# Substitutions in a minibinder against competence protein ComG

The target was competence protein ComG from Bacillaceae, possibly a single domain of it.

Target sequence: MMSVLFSAFLLHQIENYRLEKLFYHESDQQLELEVMMKYTWDTIHEELKEEKHVLTADIVFPTGNALVTTRDLGPEVEIIIVCSTQKGREYKATILYDKENYKVRAWYETI

Starting binder sequence: NSPISEIIAQIKKQLEIYKKMLEIFKKMLAEVPDDDPIAKFLAKRIIDWLEEYIKELEEMLEILEEMEEAQ

Predicted complex (target, then binder):
């Protein structure tokens, strides 16, 4: 009798707390955005090292998409990557890349 | 026992996925060339988040398994 009531009480407390944390982890879109950003940057960076033309692109993922735009600034190129989830959460980064030295000069993240 | 067992099974499935992702990104970090600090930074941040998620899920799983055994 007492152990059944004790177990029911513990289950209720844990369900209220742990189920909220479980749902939070299942709906956390930030990890999805970071994985999309990493893949997109790796792809663009390889193209830059090979001196290919990096074009405006829309890269489609199961979790969303990444829009890449570039602007040639002469000795540098500006690359803007906007990752979006299917629910509309966004992550934007701007990269200034030195074409002559094959190096990133700056990385800016925006809200 | 179905509700607790179902939650445990879902957590174990998520743990398997996150642990495989963690292995992949740890290999990626080890292979990042010295001239790509962005790739290194992103890989480290992803690894940190995966480790945090895994730790939280393992703690939750431990509690749920104790509850299941106490039934």
């Amino acid at each position: 009798m007492m152990s059944v009531l004790f177990s029911a009480f513990l289950l209720h407390q844990i369900e209220n707390y742990r189920l909220e944390k479980l749902f939070y982890h299942e709906s956390d879109q930030q990890l999805e955005l970071e994985v999309m950003m990493k893949y997109t940057w790796d792809t663009i960076h390889e193209e830059l090292k090979e001196e290919k033309h990096v074009l405006t692109a829309d890269i489609v993922f199961p979790t969303g998409n990444a829009l890449v735009t570039t602007r040639d600034l002469g000795p540098e190129v500006e690359i803007i990557i906007v990752c979006s989830t299917q629910k509309g959460r966004e992550y934007k980064a701007t990269i200034l890349y030195d074409k002559e030295n094959y190096k990133v000069r700056a990385w800016y993240e925006t809200i | 026992n179905s509700p607790i067992s179902e939650i445990i099974a879902q957590i174990k499935k998520q743990l398997e996925i996150y642990k495989k992702m963690l292995e992949i990104f740890k290999k990626m970090l080890a292979e990042v060339p010295d001239d790509d600090p962005i790739a290194k930074f992103l890989a480290k941040r992803i690894i940190d988040w995966l480790e945090e998620y895994i730790k939280e899920l393992e703690e939750m799983l431990e509690i749920l398994e104790e509850m299941e055994e106490a039934q």

Every structure and binding outcome described here was predicted by computation, and none was measured.

## The binder's second helix and the loop before it

The first candidate combined Arg45Glu and Leu64His in the binder's second helix, and its predicted binding was weaker than that of the starting design. One substitution reversed a charge, while the other replaced a hydrophobic side chain with a polar ring. Neither design could be placed reliably on the target, so no contact could explain the difference. The starting design remained the parent sequence, the one on which further substitutions were made.

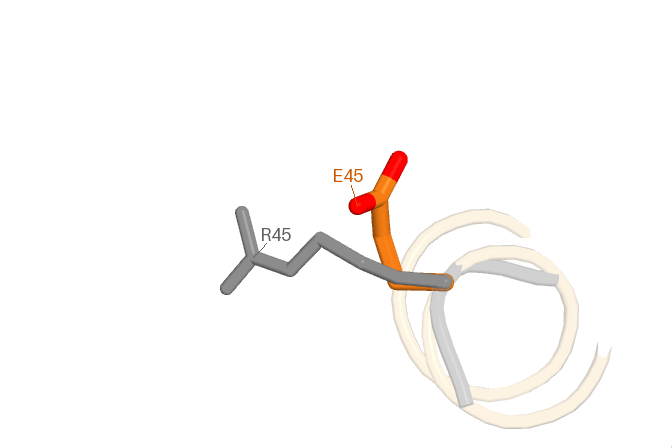
Arg45Glu, with the old side chain in gray and the new one in orange; target residues, blue in the close-ups, are too distant to appear here. The close-ups each come from a single predicted structure, whose polar contacts are dashed; the text follows the consensus of the predictions, so the two can differ.

Ala39Ile, near the beginning of the same helix, also weakened predicted binding. Isoleucine is bulkier than alanine and branches close to the backbone, which helices accommodate less readily. That may have mattered, but the binder's position was uncertain both before and after the change.

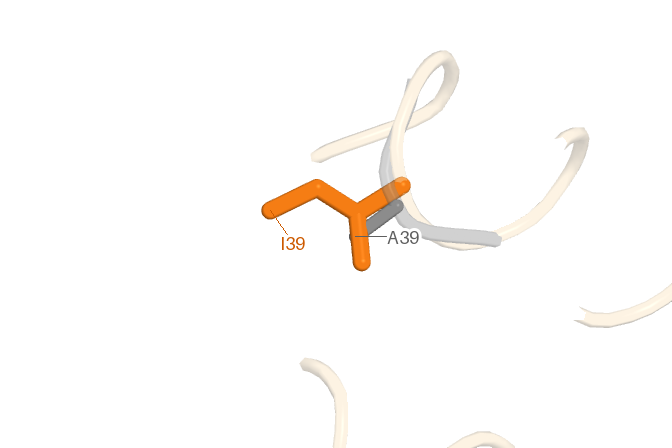
Ala39Ile, with no target residue near enough to be drawn.

With Ala39Leu and Ala43Gln together, binding was again predicted to be weaker. These substitutions enlarged side chains about one helical turn apart. Leucine generally suits helices, so any problem it shared with isoleucine at position 39 was more plausibly size than branching. Without a dependable model of the complex, and with Gln43 introduced alongside it, this remained a guess.

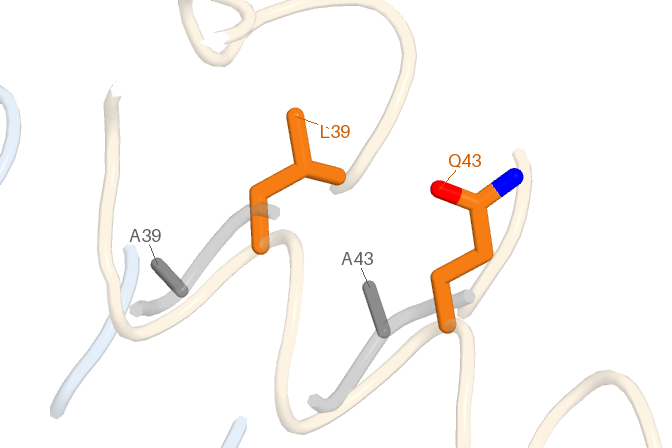
Ala39Leu and Ala43Gln, with no target residue within drawing range.

Next came Arg45Ile alone, which gave weaker predicted binding than the parent sequence. A long, positively charged side chain had become a shorter hydrophobic one. Both replacements of Arg45 had now fared poorly, suggesting that the arginine was useful, although the uncertain structures identified no partner for it.

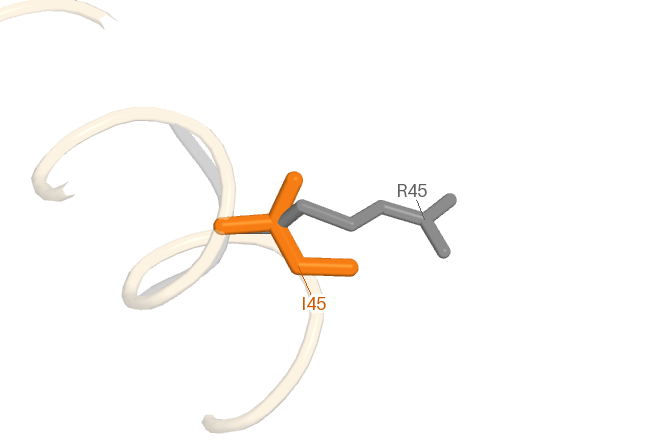
Arg45Ile, with no target residue close enough to show.

Pairing Ile38Gln with Leu57Met lowered the predicted binding strength as well. The first made the start of the second helix more polar, and the second put a more flexible hydrophobic side chain farther along it. The binder still had no well-defined place on the target, and the effects of the two changes could not be separated.

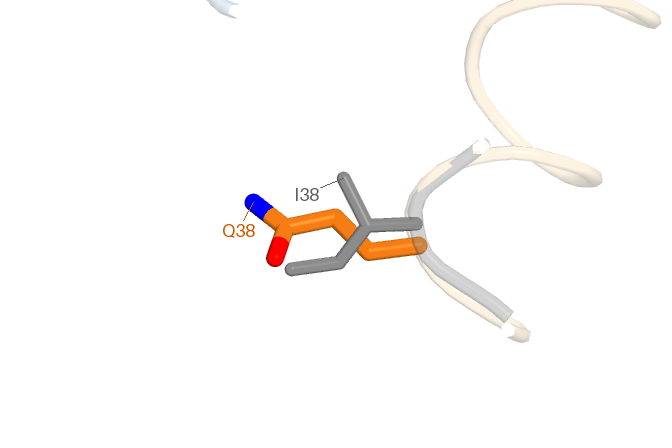
Ile38Gln, with the target's residues too far away to be drawn.

The following candidate carried Pro33Glu in the loop and Glu52Gln in the second helix. Its predicted binding was stronger, and the binder now took up a well-defined position on the target. Neither Glu33 nor Gln52 touched the target consistently, so direct contacts did not explain the gain. Removing proline may have let the loop relax, or relocating a negative charge may have helped. Both substitutions were carried into the new parent sequence.

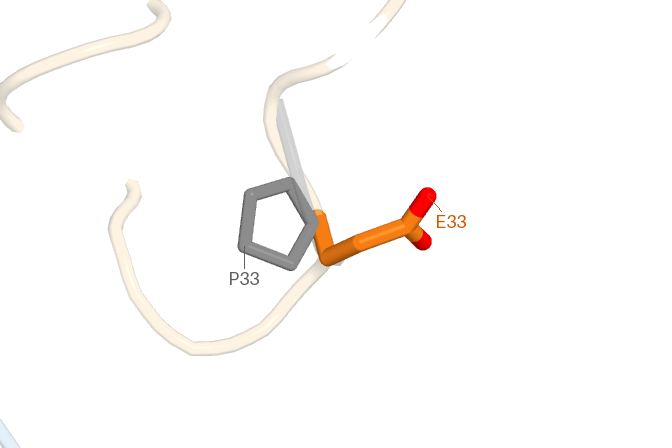
Pro33Glu, with no target residue near enough to appear.

## Both binder helices and the target surface from Gln30 to Lys38

Gln52Met and Glu56Asp, a turn apart in the second helix, made predicted binding much weaker. Neither position had held a steady contact with the target in the parent sequence, yet the candidate could no longer be placed with confidence. The cause was therefore unclear. Aspartate favors helices less than glutamate does, and methionine removed a polar group, so an indirect effect on the helix was possible.

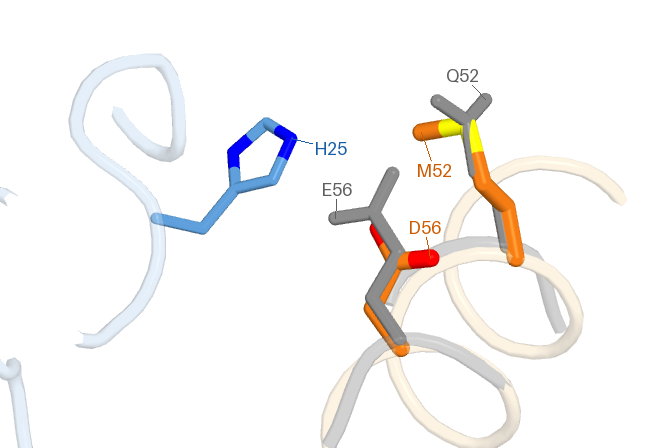
Glu56Asp and Gln52Met overlaid on the parent complex, with target His25.

Another candidate introduced Tyr18Trp in the first helix and Glu56Phe in the second. Binding was predicted to be far weaker. Binder Tyr18 had rested against target Leu31, whereas Glu56 had no regular partner, and after the substitutions the binding arrangement became uncertain. The larger tryptophan ring may have fitted poorly beside Leu31, although exchanging a charge for an aromatic ring at position 56 could also have been responsible.

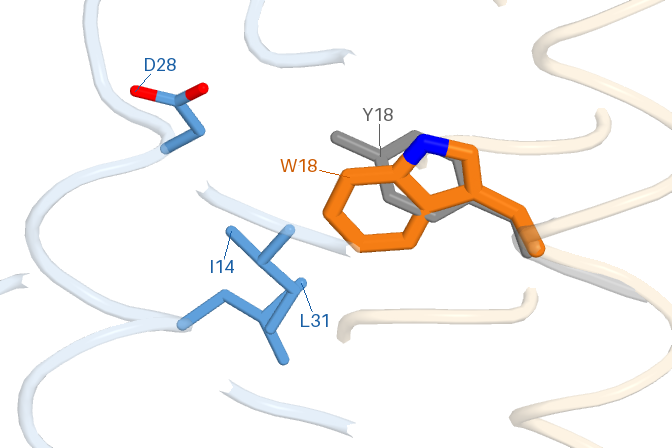
Tyr18Trp overlaid on the parent complex, with target Ile14, Asp28 and Leu31.

Ile24Trp in the first helix, together with Leu42Phe in the second, sharply weakened predicted binding. Binder Ile24 had made no lasting contact, but Leu42 had nestled against target Met37, Lys38 and Trp107. The candidate yielded no reliable complex. A rigid phenylalanine ring might have crowded a site that suited leucine, though the added bulk at position 24 could not be ruled out.

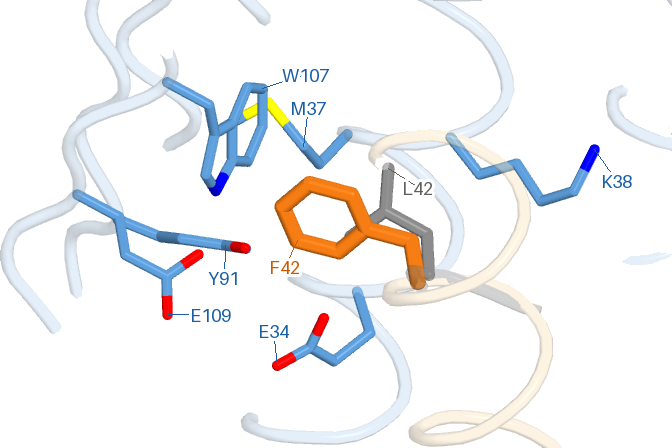
Leu42Phe overlaid on the parent complex, among target Glu34, Met37, Lys38, Tyr91, Trp107 and Glu109.

The single substitution Trp49Leu, in the second helix, strengthened predicted binding. Tryptophan had lain against target Gln30, and leucine kept that contact while also packing against target Glu34. Glutamine and glutamate have short hydrocarbon stretches beneath their polar ends, and the smaller leucine may have settled against these more easily than a broad ring could. This candidate became the parent sequence.

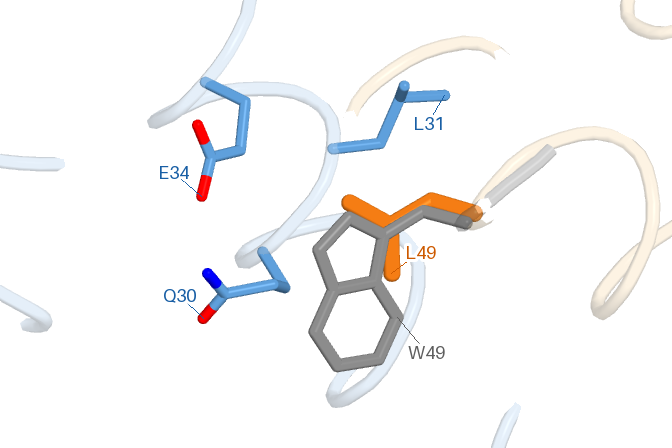
Trp49Leu beside target Gln30, Leu31 and Glu34, with the old binder overlaid on the new complex.

When Arg45Leu was combined with Leu49Arg, predicted binding became much weaker. In the parent sequence, binder Arg45 had formed salt bridges with target Glu34 and Glu109 and a hydrogen bond with target Tyr91, while Leu49 lay against target Gln30 and Glu34. Swapping the two residues preserved the net charge but left the binder without a dependable placement. Leucine cannot make arginine's polar interactions, and an arginine one turn away apparently did not compensate. The loss of leucine packing at position 49 may have contributed too.

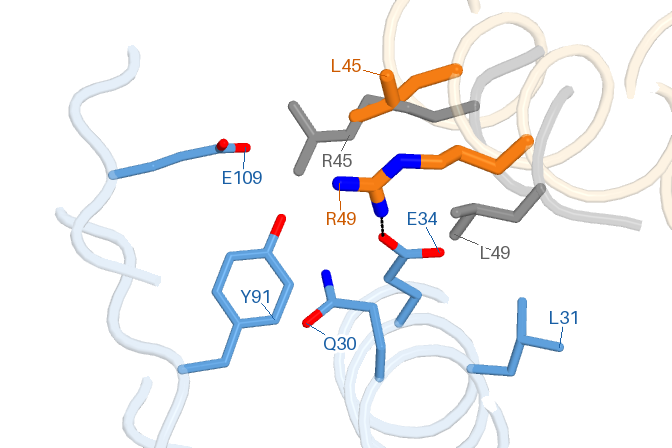
Leu49Arg and Arg45Leu, with target Gln30, Leu31, Glu34, Tyr91 and Glu109.

Ala39Val with Leu49Asn likewise produced far weaker predicted binding. Binder Ala39 had only grazed target Lys38, Trp41 and Asp42, and Leu49 had supplied the packing against target Gln30 and Glu34. No trustworthy contacts could be assigned afterward. Polar asparagine was probably a poor stand-in for leucine, but valine was also suspect, since each candidate that enlarged Ala39 had fared worse than its parent sequence.

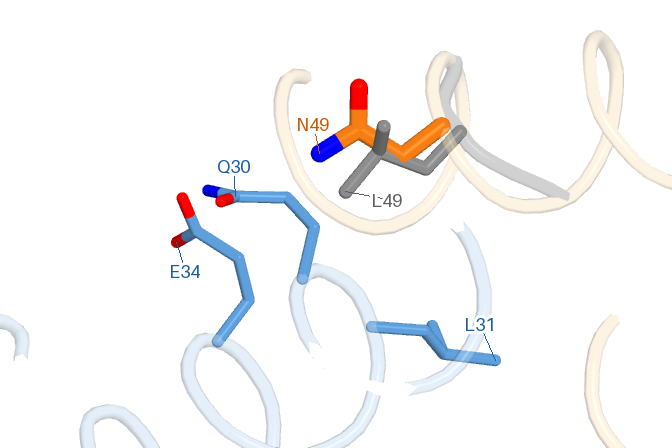
Leu49Asn overlaid on the parent complex, with target Gln30, Leu31 and Glu34.

Ala43Asp and Ile63Met were then made in the second helix, and predicted binding was much stronger. Binder Ala43 had already touched target Lys38. Aspartate preserved that packing and added a salt bridge to the lysine's positively charged tip. Position 63 had no steady target contact with either side chain, and elsewhere binder Phe25 lost its contact with Lys38. The new charge pair was the likeliest source of the gain, although Asp43 was never tested alone. Both substitutions passed into the parent sequence.

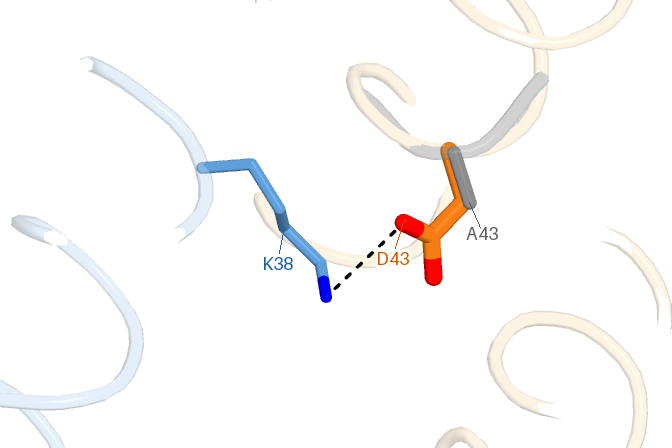
Ala43Asp beside target Lys38.

## The target surfaces near Tyr17 and Trp107

Met60Leu, toward the far end of the second helix, left predicted binding about the same. Methionine had not engaged the target consistently, whereas leucine packed against target Tyr17. An added hydrophobic contact thus brought no clear benefit, perhaps because it lay outside the main interface. The parent sequence kept Met60.

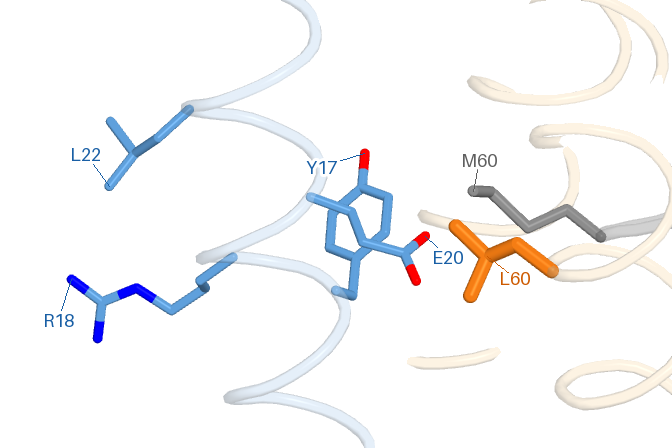
Met60Leu, with target Tyr17, Arg18, Glu20 and Leu22.

At the other end of that helix, Ile38Val made little difference to predicted binding. Binder Ile38 had packed against target Trp41, Ile95, Val104 and Trp107, and the shorter valine reached all but Ile95. Nearby, binder Pro37 gained contact with target Val104, and binder Phe41 met target Trp107 while binder Leu42 lost touch with it. This redistribution may have offset the missing carbon. The substitution was not retained.

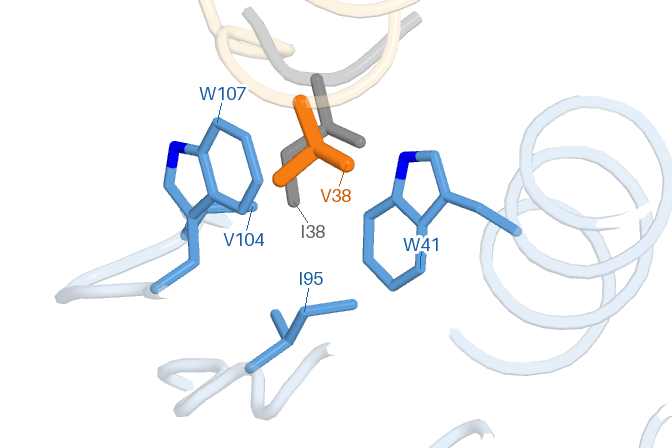
Ile38Val among target Trp41, Ile95, Val104 and Trp107.

Combining Ile11Phe in the first helix with Ile38Val also left predicted binding essentially unchanged from the parent sequence. Binder position 11 had no persistent target contact as either isoleucine or phenylalanine. Val38 again fell short of target Ile95, with the same shifts at binder Pro37, Phe41 and Leu42. The phenylalanine therefore appeared to add nothing, and neither substitution was kept.

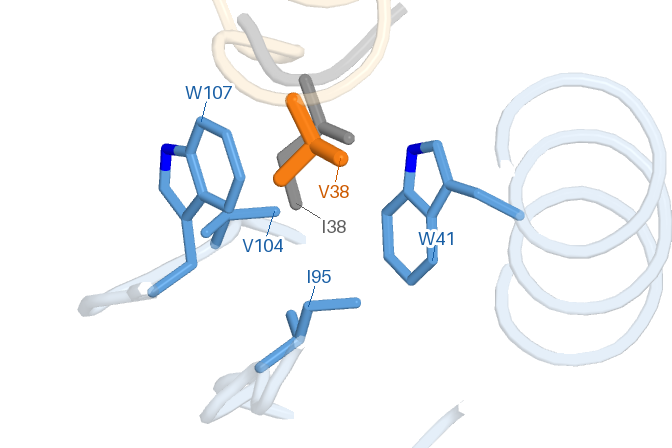
Ile38Val in the paired candidate, with target Trp41, Ile95, Val104 and Trp107.

## The interface as a whole

The best design carried Pro33Glu, Ala43Asp, Trp49Leu, Glu52Gln and Ile63Met. Its predicted binding was far stronger than that of the starting design, and its interface was modelled with confidence.

Final binder sequence: NSPISEIIAQIKKQLEIYKKMLEIFKKMLAEVEDDDPIAKFLDKRIIDLLEQYIKELEEMLEMLEEMEEAQ

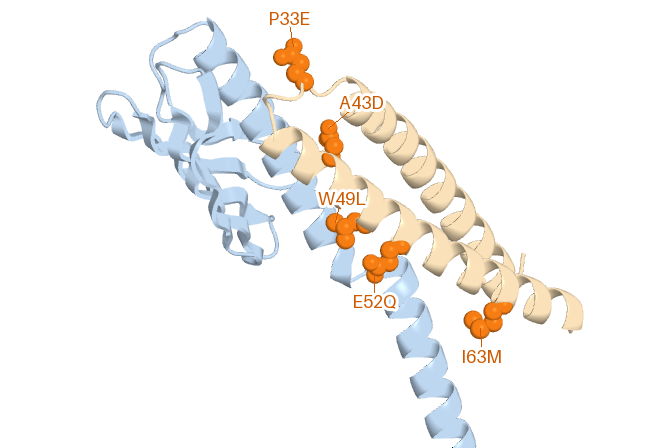
The final complex, with the target in pale blue, the binder in pale orange and the side chains that differ from the start as orange spheres.

The predictions favored a hydrophobic stripe along the binder's second helix. At one end, Ile38 covered target Trp41, Ile95, Val104 and Trp107, and valine served about equally well. In the middle, Phe41 lay against target Glu109, Leu42 against target Met37, Lys38 and Trp107, and Ile46 against target Glu34, Val35 and Lys38. Farther along, leucine was preferred to tryptophan at position 49, where it met target Gln30 and Leu31 in the final model.

Target Leu31 was also surrounded by binder Tyr18, Met21, Leu50 and Tyr53, while binder Phe25 covered target Val35. The tyrosines combined packing with hydrogen bonding, Tyr18 to target Asp28 and Tyr53 to the backbone of target Ser27. In the loop, binder Asp36 hydrogen-bonded to target Trp41 and His45, despite the nearby like charge of target Asp42. Of these binder residues only Tyr18 was varied, so the ideal side chains at the others remained unknown.

Beside this packing, the predictions favored complementary charges in specific places: arginine at binder position 45, facing target Glu34, Glu109 and Tyr91, and aspartate at position 43, facing target Lys38. They disfavored candidates that replaced Arg45, enlarged Ala39, put bulkier rings at positions 18 or 42, or made positions 38 or 49 polar, although much of that evidence came from paired substitutions. They also favored keeping Glu33 and Gln52, which arrived together and improved predicted binding without any steady contact with the target.